# Fitting a helical minibinder to the loops of an iron-sulfur protein

Glycine-rich loops give a binder few side chains to grip, and acidic neighbors are costly to bury without a partner. That was the problem posed by this target, a 2Fe-2S iron-sulfur cluster binding domain-containing protein.

Target sequence: MSIKVVFADSEVEAQWTEGSILEFAEKNGVMPDFGCRGGACGSCETRLLDGDVTYFEEPAYEPEQGHVLLCCSRPKEGIEQLKIDA

Starting minibinder, 92 residues: NQLDFARREGLSPRSLFYLYKMFEPIFRRNPNASRRELMELFEEMSEIMLNREPIIRNFEEMMREDGREVSREEMYRLMREMFEVMLRERFQ

Computed backbone of the complex, before any changes:
Amino acid sequence: MSIKVVFADSEVEAQWTEGSILEFAEKNGVMPDFGCRGGACGSCETRLLDGDVTYFEEPAYEPEQGHVLLCCSRPKEGIEQLKIDA
Amino acid sequence: NQLDFARREGLSPRSLFYLYKMFEPIFRRNPNASRRELMELFEEMSEIMLNREPIIRNFEEMMREDGREVSREEMYRLMREMFEVMLRERFQ
């Protein structure tokens, strides 16, 4: 089962592999904002345009509605596409 | 200033930016907070960060790339000193 990840602002698409969405973005040449890399500071908060995510562990920072923390999440199992405003 | 802090501590530009990005959201999200309120937020945030392994690991990696190894006590000290520099810039 393969998930297509779209970074809309960068116009990059790739099939999901592993890690965090932030790490995946970096491997594909996309440079989203980040800070602590562990769900505490909120600097990796990014608008989610389509799909959903699962957090490796409940983040300490609560993102705004319609936003996700890239550094501590992965695409939710079972979706066909994840679209990120990055 | 932040550059003087980085030079004093031997921090690369990348490590300085990392510390900045950890804490700038506190200032951005609390534009009307007093110095005391910001310090309370820092203490809460630093405690959370120093108890989350992914953050510790990334901090250790960043410092190791600068040629140093840091304890959790040193991590707290660097975080606090960086935050105090940012406070001084906010309230000059």

All structures and binding outcomes here were computational predictions, and none was measured. Each variant was compared with the parent, meaning the best design up to that point. Swaps always refer to binder residues. The starting design could not be placed reliably on the target, so its contacts were unknown.

Variant 1. R52H/P54S changed a loop arginine and a helix 4 proline, neither with a known partner. The pair was computed to be unfavorable. The binder's placement remained uncertain, and the two effects could not be separated.

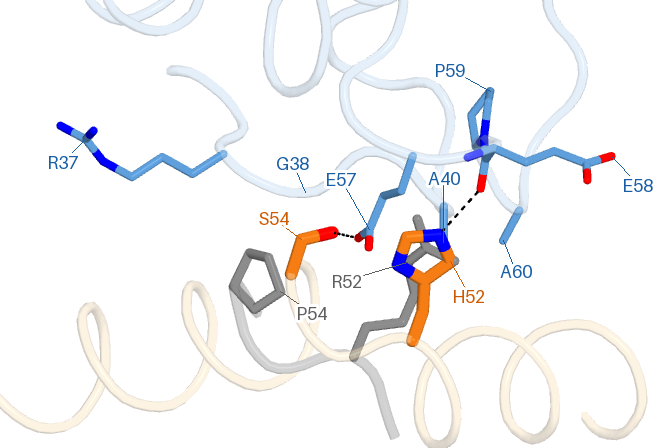
R52H/P54S near target G38, E57 and E58, with old side chains gray, new ones orange and target residues blue. Each close-up shows one of several predicted models, with close polar atoms joined by dashes; the discussion ignores those that don't recur across predictions.

Variant 2. M22L/R52H combined the same loop swap with a branched side chain in helix 2, where the methionine's contacts were unknown. This was also computed to be unfavorable, with no dependable structure to explain why.

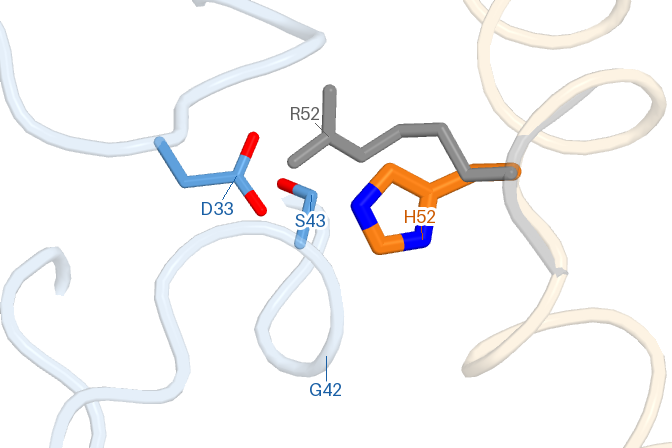
R52H near target D33, G42 and S43, with the old binder laid onto the new pose.

Variant 3. Y18F removed the hydroxyl from a helix 2 tyrosine with no established contacts. Computed binding was essentially unchanged. The binder still lacked a settled position, and the swap was not kept.

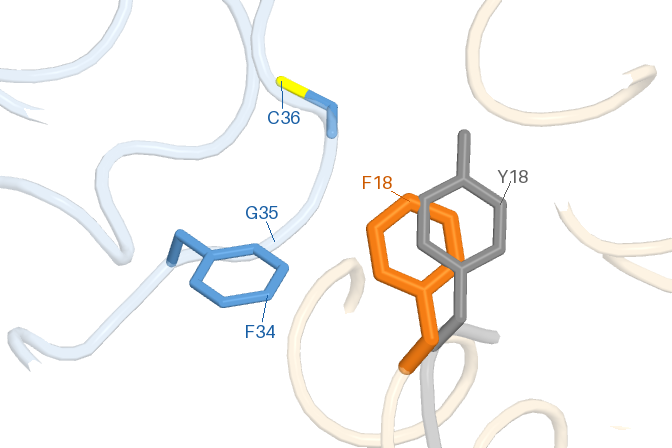
Y18F beside target F34, G35 and C36.

Variant 4. R52H alone replaced the long, charged loop residue, still without a known partner, with a shorter, mostly neutral one. It was computed to be unfavorable, though no trustworthy contacts showed the cause.

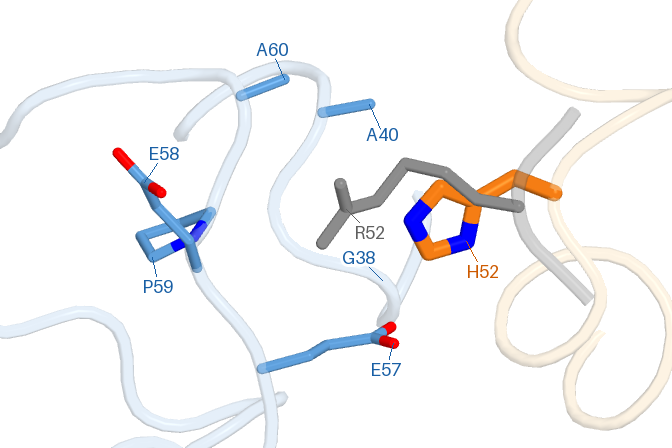
R52H near target G38, E57 and E58.

Variant 5. M22L was tested alone, again with the methionine's surroundings unresolved. The computed effect was unfavorable. Leucine's placement was equally uncertain, leaving the result unexplained.

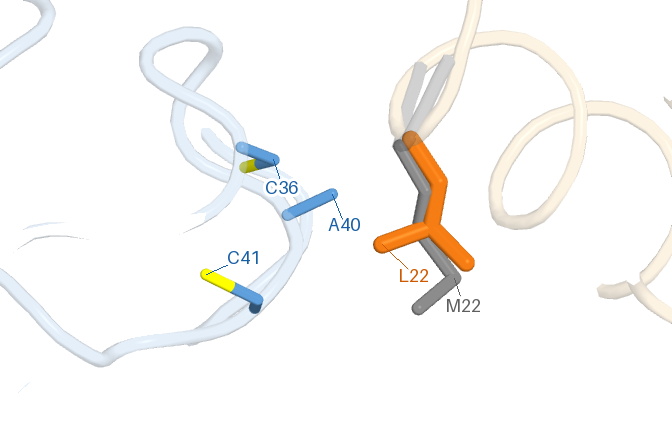
M22L near target C36, A40 and C41, with the old binder laid onto the new pose.

Variant 6. M45R put a positive charge in helix 3, where methionine had no assignable contacts. It was computed to be strongly favorable and became the parent. The binder now had a well-defined position, with R45 resting against the target's A40 and hydrogen bonding to the backbone of A40 and A60. Arginine can donate hydrogen bonds to exposed carbonyls, as methionine's side chain cannot, which probably helped anchor these loops.

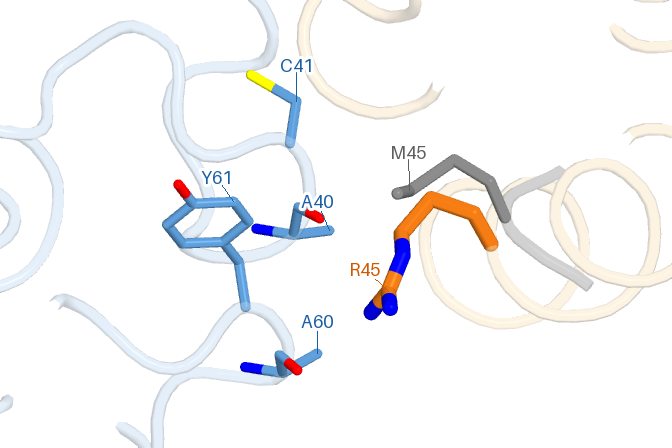
M45R among target A40, C41, A60 and Y61.

Variant 7. R52S shortened an arginine that, in the new parent, hydrogen bonded to the target backbone at G38 and E58 and formed a salt bridge with E57 while lying against it. The swap was computed to be highly unfavorable. The model no longer settled on a binding position, plausibly because serine had neither the reach nor the charge to link those loops.

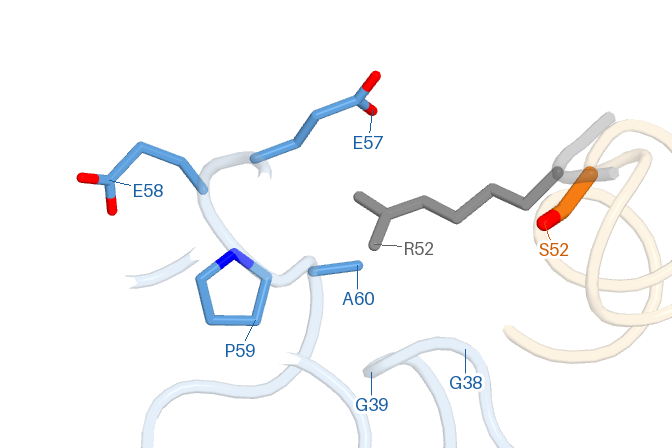
R52S facing target G38, E57 and E58.

Variant 8. M22P replaced a helix 2 methionine that lay against the target's G35 and C36. The computed outcome was strongly unfavorable. Proline kept those contacts and binder R45 gained the target's C41, but binder P25 lost C41 and S43, and R29 lost its backbone bond to E62. Proline may have distorted the helix and displaced residues farther along it.

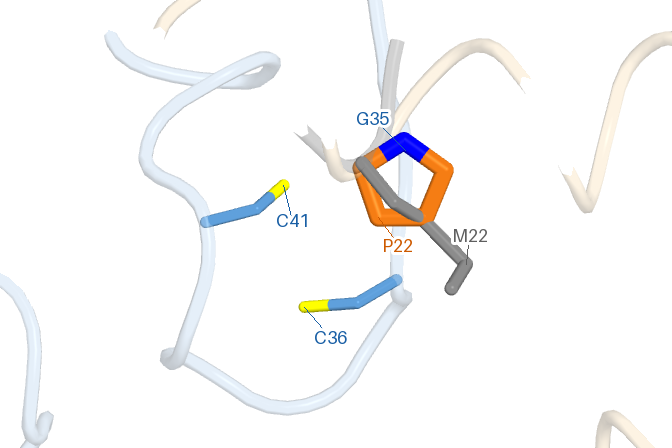
M22P beside target G35, C36 and C41.

Variant 9. K21M/R29K altered two helix 2 residues. K21 had formed a salt bridge with the target's D33, touched S43 and bonded to it through its own backbone. R29 had paired with the target's E45, leaned on Y61, and hydrogen bonded to Y61 and the E62 backbone. Together the swaps were computed to be unfavorable. M21 still touched D33 and S43 but could not form a salt bridge. K29 kept the Y61 hydrogen bond and paired with E64 instead, while binder R45 lost its bond to A60. Either swap could have been responsible.

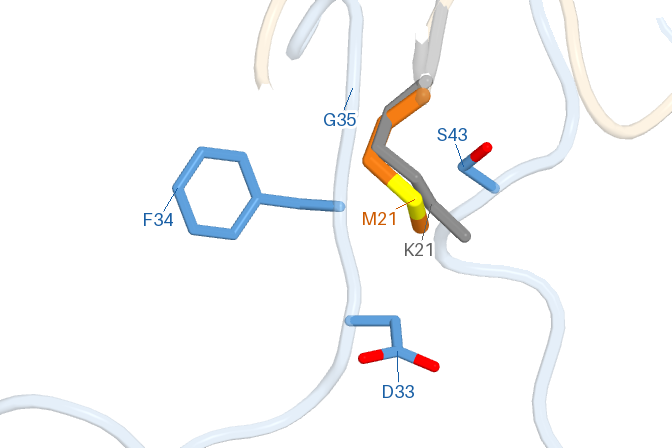
K21M beside target D33, G35 and S43.

Variant 10. I55F enlarged a helix 4 isoleucine nestled against the target's C36 and G38. It was computed to be unfavorable by a wide margin, and no reliable complex emerged. The ring was probably too bulky for a spot so close to the target backbone.

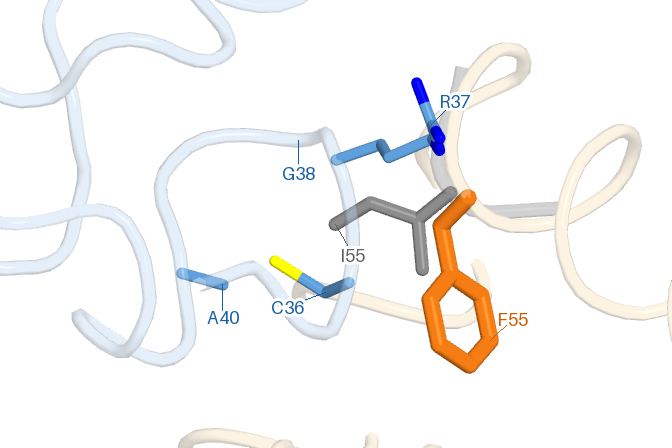
I55F near target C36, R37 and G38.

Variant 11. K21F/R45F put aromatic rings in place of the lysine that engaged the target's D33 and S43 and the arginine that held A40 and A60. The computed result was very unfavorable, and the binder's position became uncertain. Neither ring could supply charge or side-chain hydrogen bonds, though the pairing hid each swap's share.

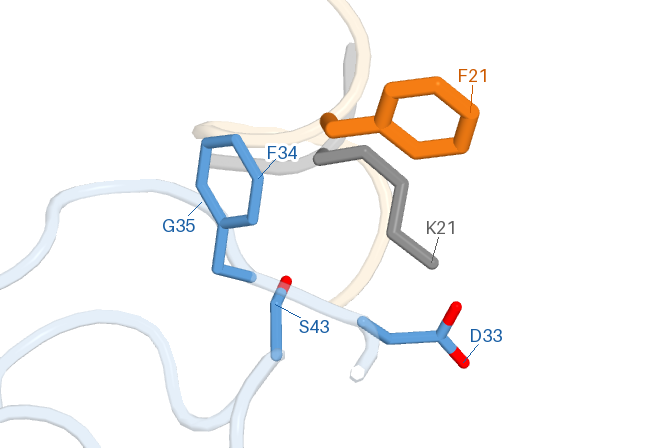
K21F near target D33, F34 and S43.

Variant 12. Y18F returned in the R45 parent, where the tyrosine touched the target's F34. This time it was computed to be favorable and was carried forward. F18 lay against the target's G35 instead. Losing the hydroxyl may have let the ring settle on the glycine, a benefit that perhaps required an already anchored binder.

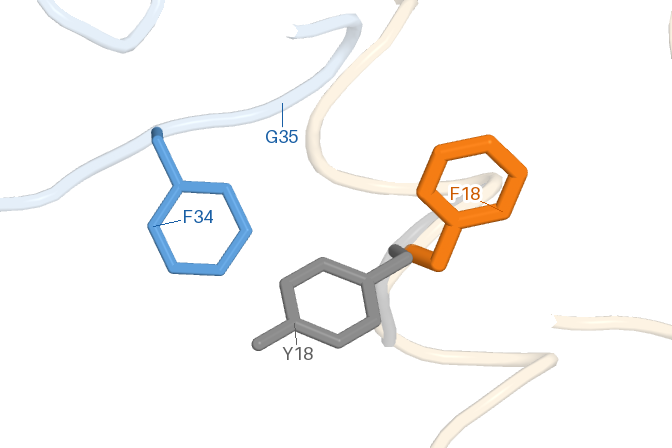
Y18F beside target F34 and G35.

Variant 13. N58M replaced a helix 4 asparagine that hydrogen bonded to the target backbone at G35 and C36 and rested on R37. The swap was computed to be sharply unfavorable, leaving no credible binding arrangement. Methionine lacks asparagine's amide, so the loop's backbone probably lost an important partner.

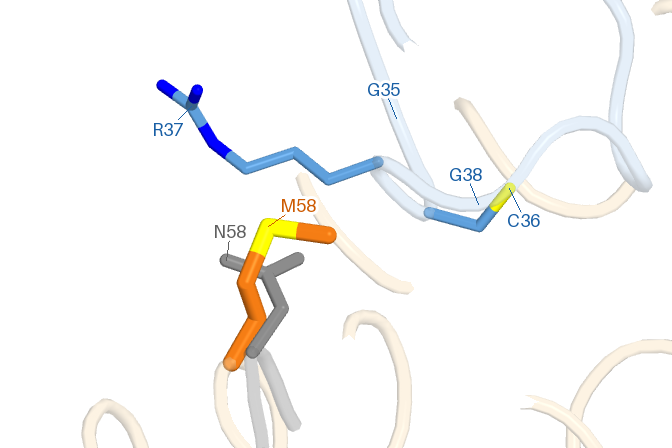
N58M near target G35, C36 and R37, with the variant laid onto the earlier design's pose.

Variant 14. M22L/R28K changed two helix 2 residues: M22 touched the target's C36, while R28 only grazed G42 and Y61. The combination was computed to be favorable and became the parent. L22 covered both G35 and C36, K28 made no consistent contact, and binder P25 gained the target's G42 and Y61. The helix may have seated more closely. Neither swap could take sole credit, since M22L had been tested alone only in the starting design, where it was computed to be unfavorable.

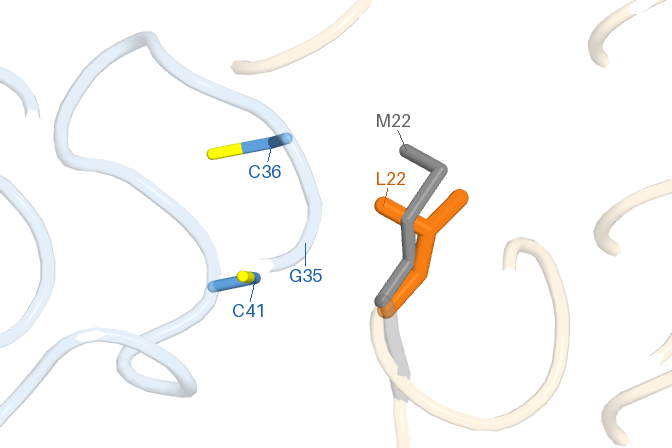
M22L beside target G35, C36 and C41.

Variant 15. N58M was repeated in this parent, whose asparagine still held the target's G35 and C36 backbone and touched R37. Again the computed effect was strongly unfavorable. M58 kept only the R37 contact. Binder R29 gained a salt bridge to the target's E64, but F18 left G35 and K21 no longer lay against D33 and S43. Removing the backbone bonds seemed to loosen helix 2 as well.

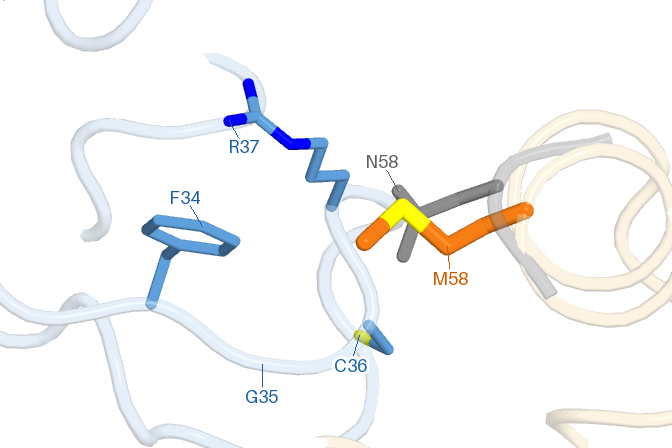
N58M beside target G35, C36 and R37.

Variant 16. R45F alone replaced the arginine that touched the target's A40 and bonded to its backbone. It was computed to be heavily unfavorable, and the binder could no longer be placed with confidence. As with the original methionine, a nonpolar side chain apparently could not stand in for a charged hydrogen bond donor.

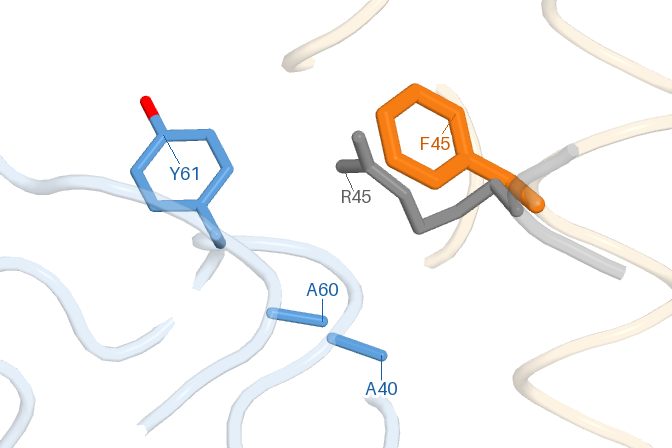
R45F near target A40, A60 and Y61.

Variant 17. R52H was revisited with the arginine bonded to the target backbone at G38 and E58 and paired with E57. The computed change was large and unfavorable. Histidine kept the G38 bond and touched the target's A40 and A60, but lost E57 and E58, and helix 2's contacts shifted. Like serine, it probably lacked the length and charge to span both loops.

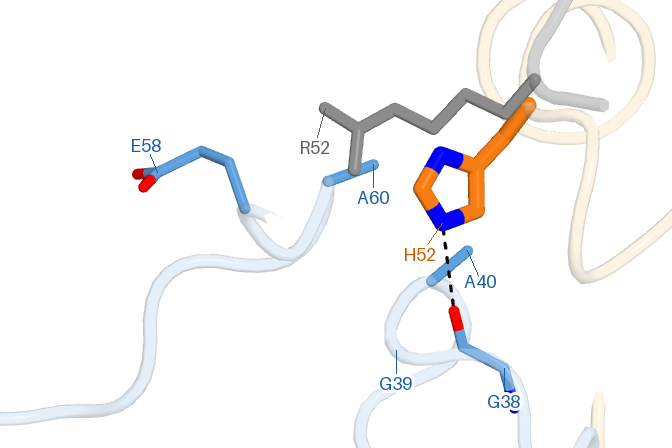
R52H near target G38, A40, E58 and A60, with the old binder laid onto the new pose.

Variant 18. P25Q/R29N changed a proline that sat against the target's C41, G42, S43 and Y61, along with the arginine that engaged E45, Y61 and E62. The pair was computed to be very unfavorable. Q25 touched only G42, N29 kept only the Y61 hydrogen bond, and binder K21 and L22 also lost packing. Poorer fit and the missing salt bridge could both have contributed.

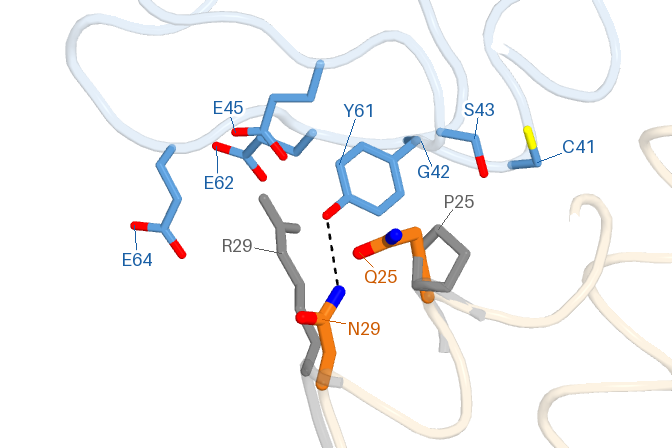
P25Q/R29N among target G42, S43, E45 and Y61.

Variant 19. F18Y/N58E restored the hydroxyl to the ring lying on the target's G35 and replaced the asparagine bonded to the G35 and C36 backbone. Together they were computed to be unfavorable. Y18 only brushed G35, while E58 formed a salt bridge with the target's R37 but lost the backbone bonds. The new charge pair apparently did not offset the combined losses.

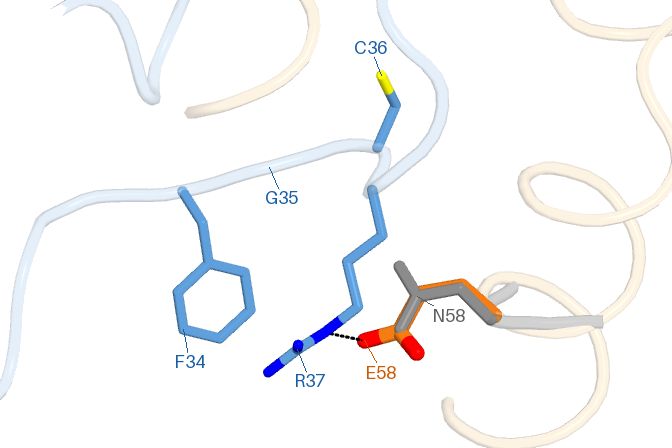
N58E beside target G35, C36 and R37.

The best design was variant 14, carrying Y18F/M22L/R28K/M45R. Its interface was predicted with confidence, and its computed binding was far more favorable than that of the start.

Final sequence: NQLDFARREGLSPRSLFFLYKLFEPIFKRNPNASRRELMELFEERSEIMLNREPIIRNFEEMMREDGREVSREEMYRLMREMFEVMLRERFQ

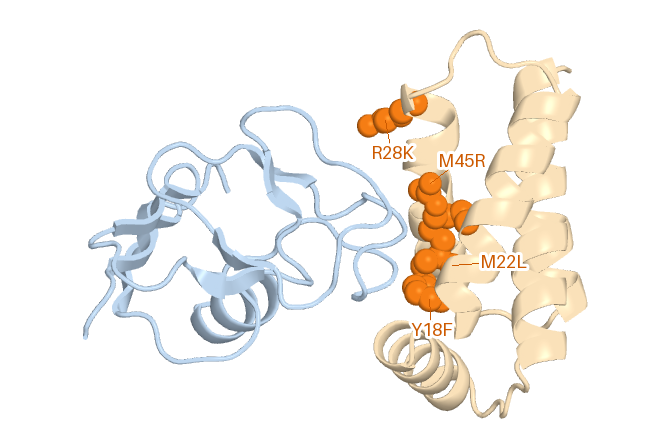
The final complex, with the target pale blue, the binder pale orange and side chains that differ from the start as orange spheres.

For this target, the predictions favored hydrogen bond donors that reach exposed loop backbone: binder R45 at the target's A40, R52 at G38 and E58, and N58 at G35 and C36. They also favored positive charges facing the target's acids, with binder R52 at E57, K21 at D33 and R29 at E45, although the last two were changed only in combinations.

Around those anchors, the models favored close nonpolar packing: binder F18 and L22 on the target's G35 and C36 stretch, P25 between C41–S43 and Y61, and I55 against C36 and G38. Binder I48 touched the target's A60, and M49 touched A40 and C41, but neither was varied. The predictions argued against nonpolar replacements at binder positions 45 and 58, shorter side chains at 52, an aromatic ring at 55 and proline at 22.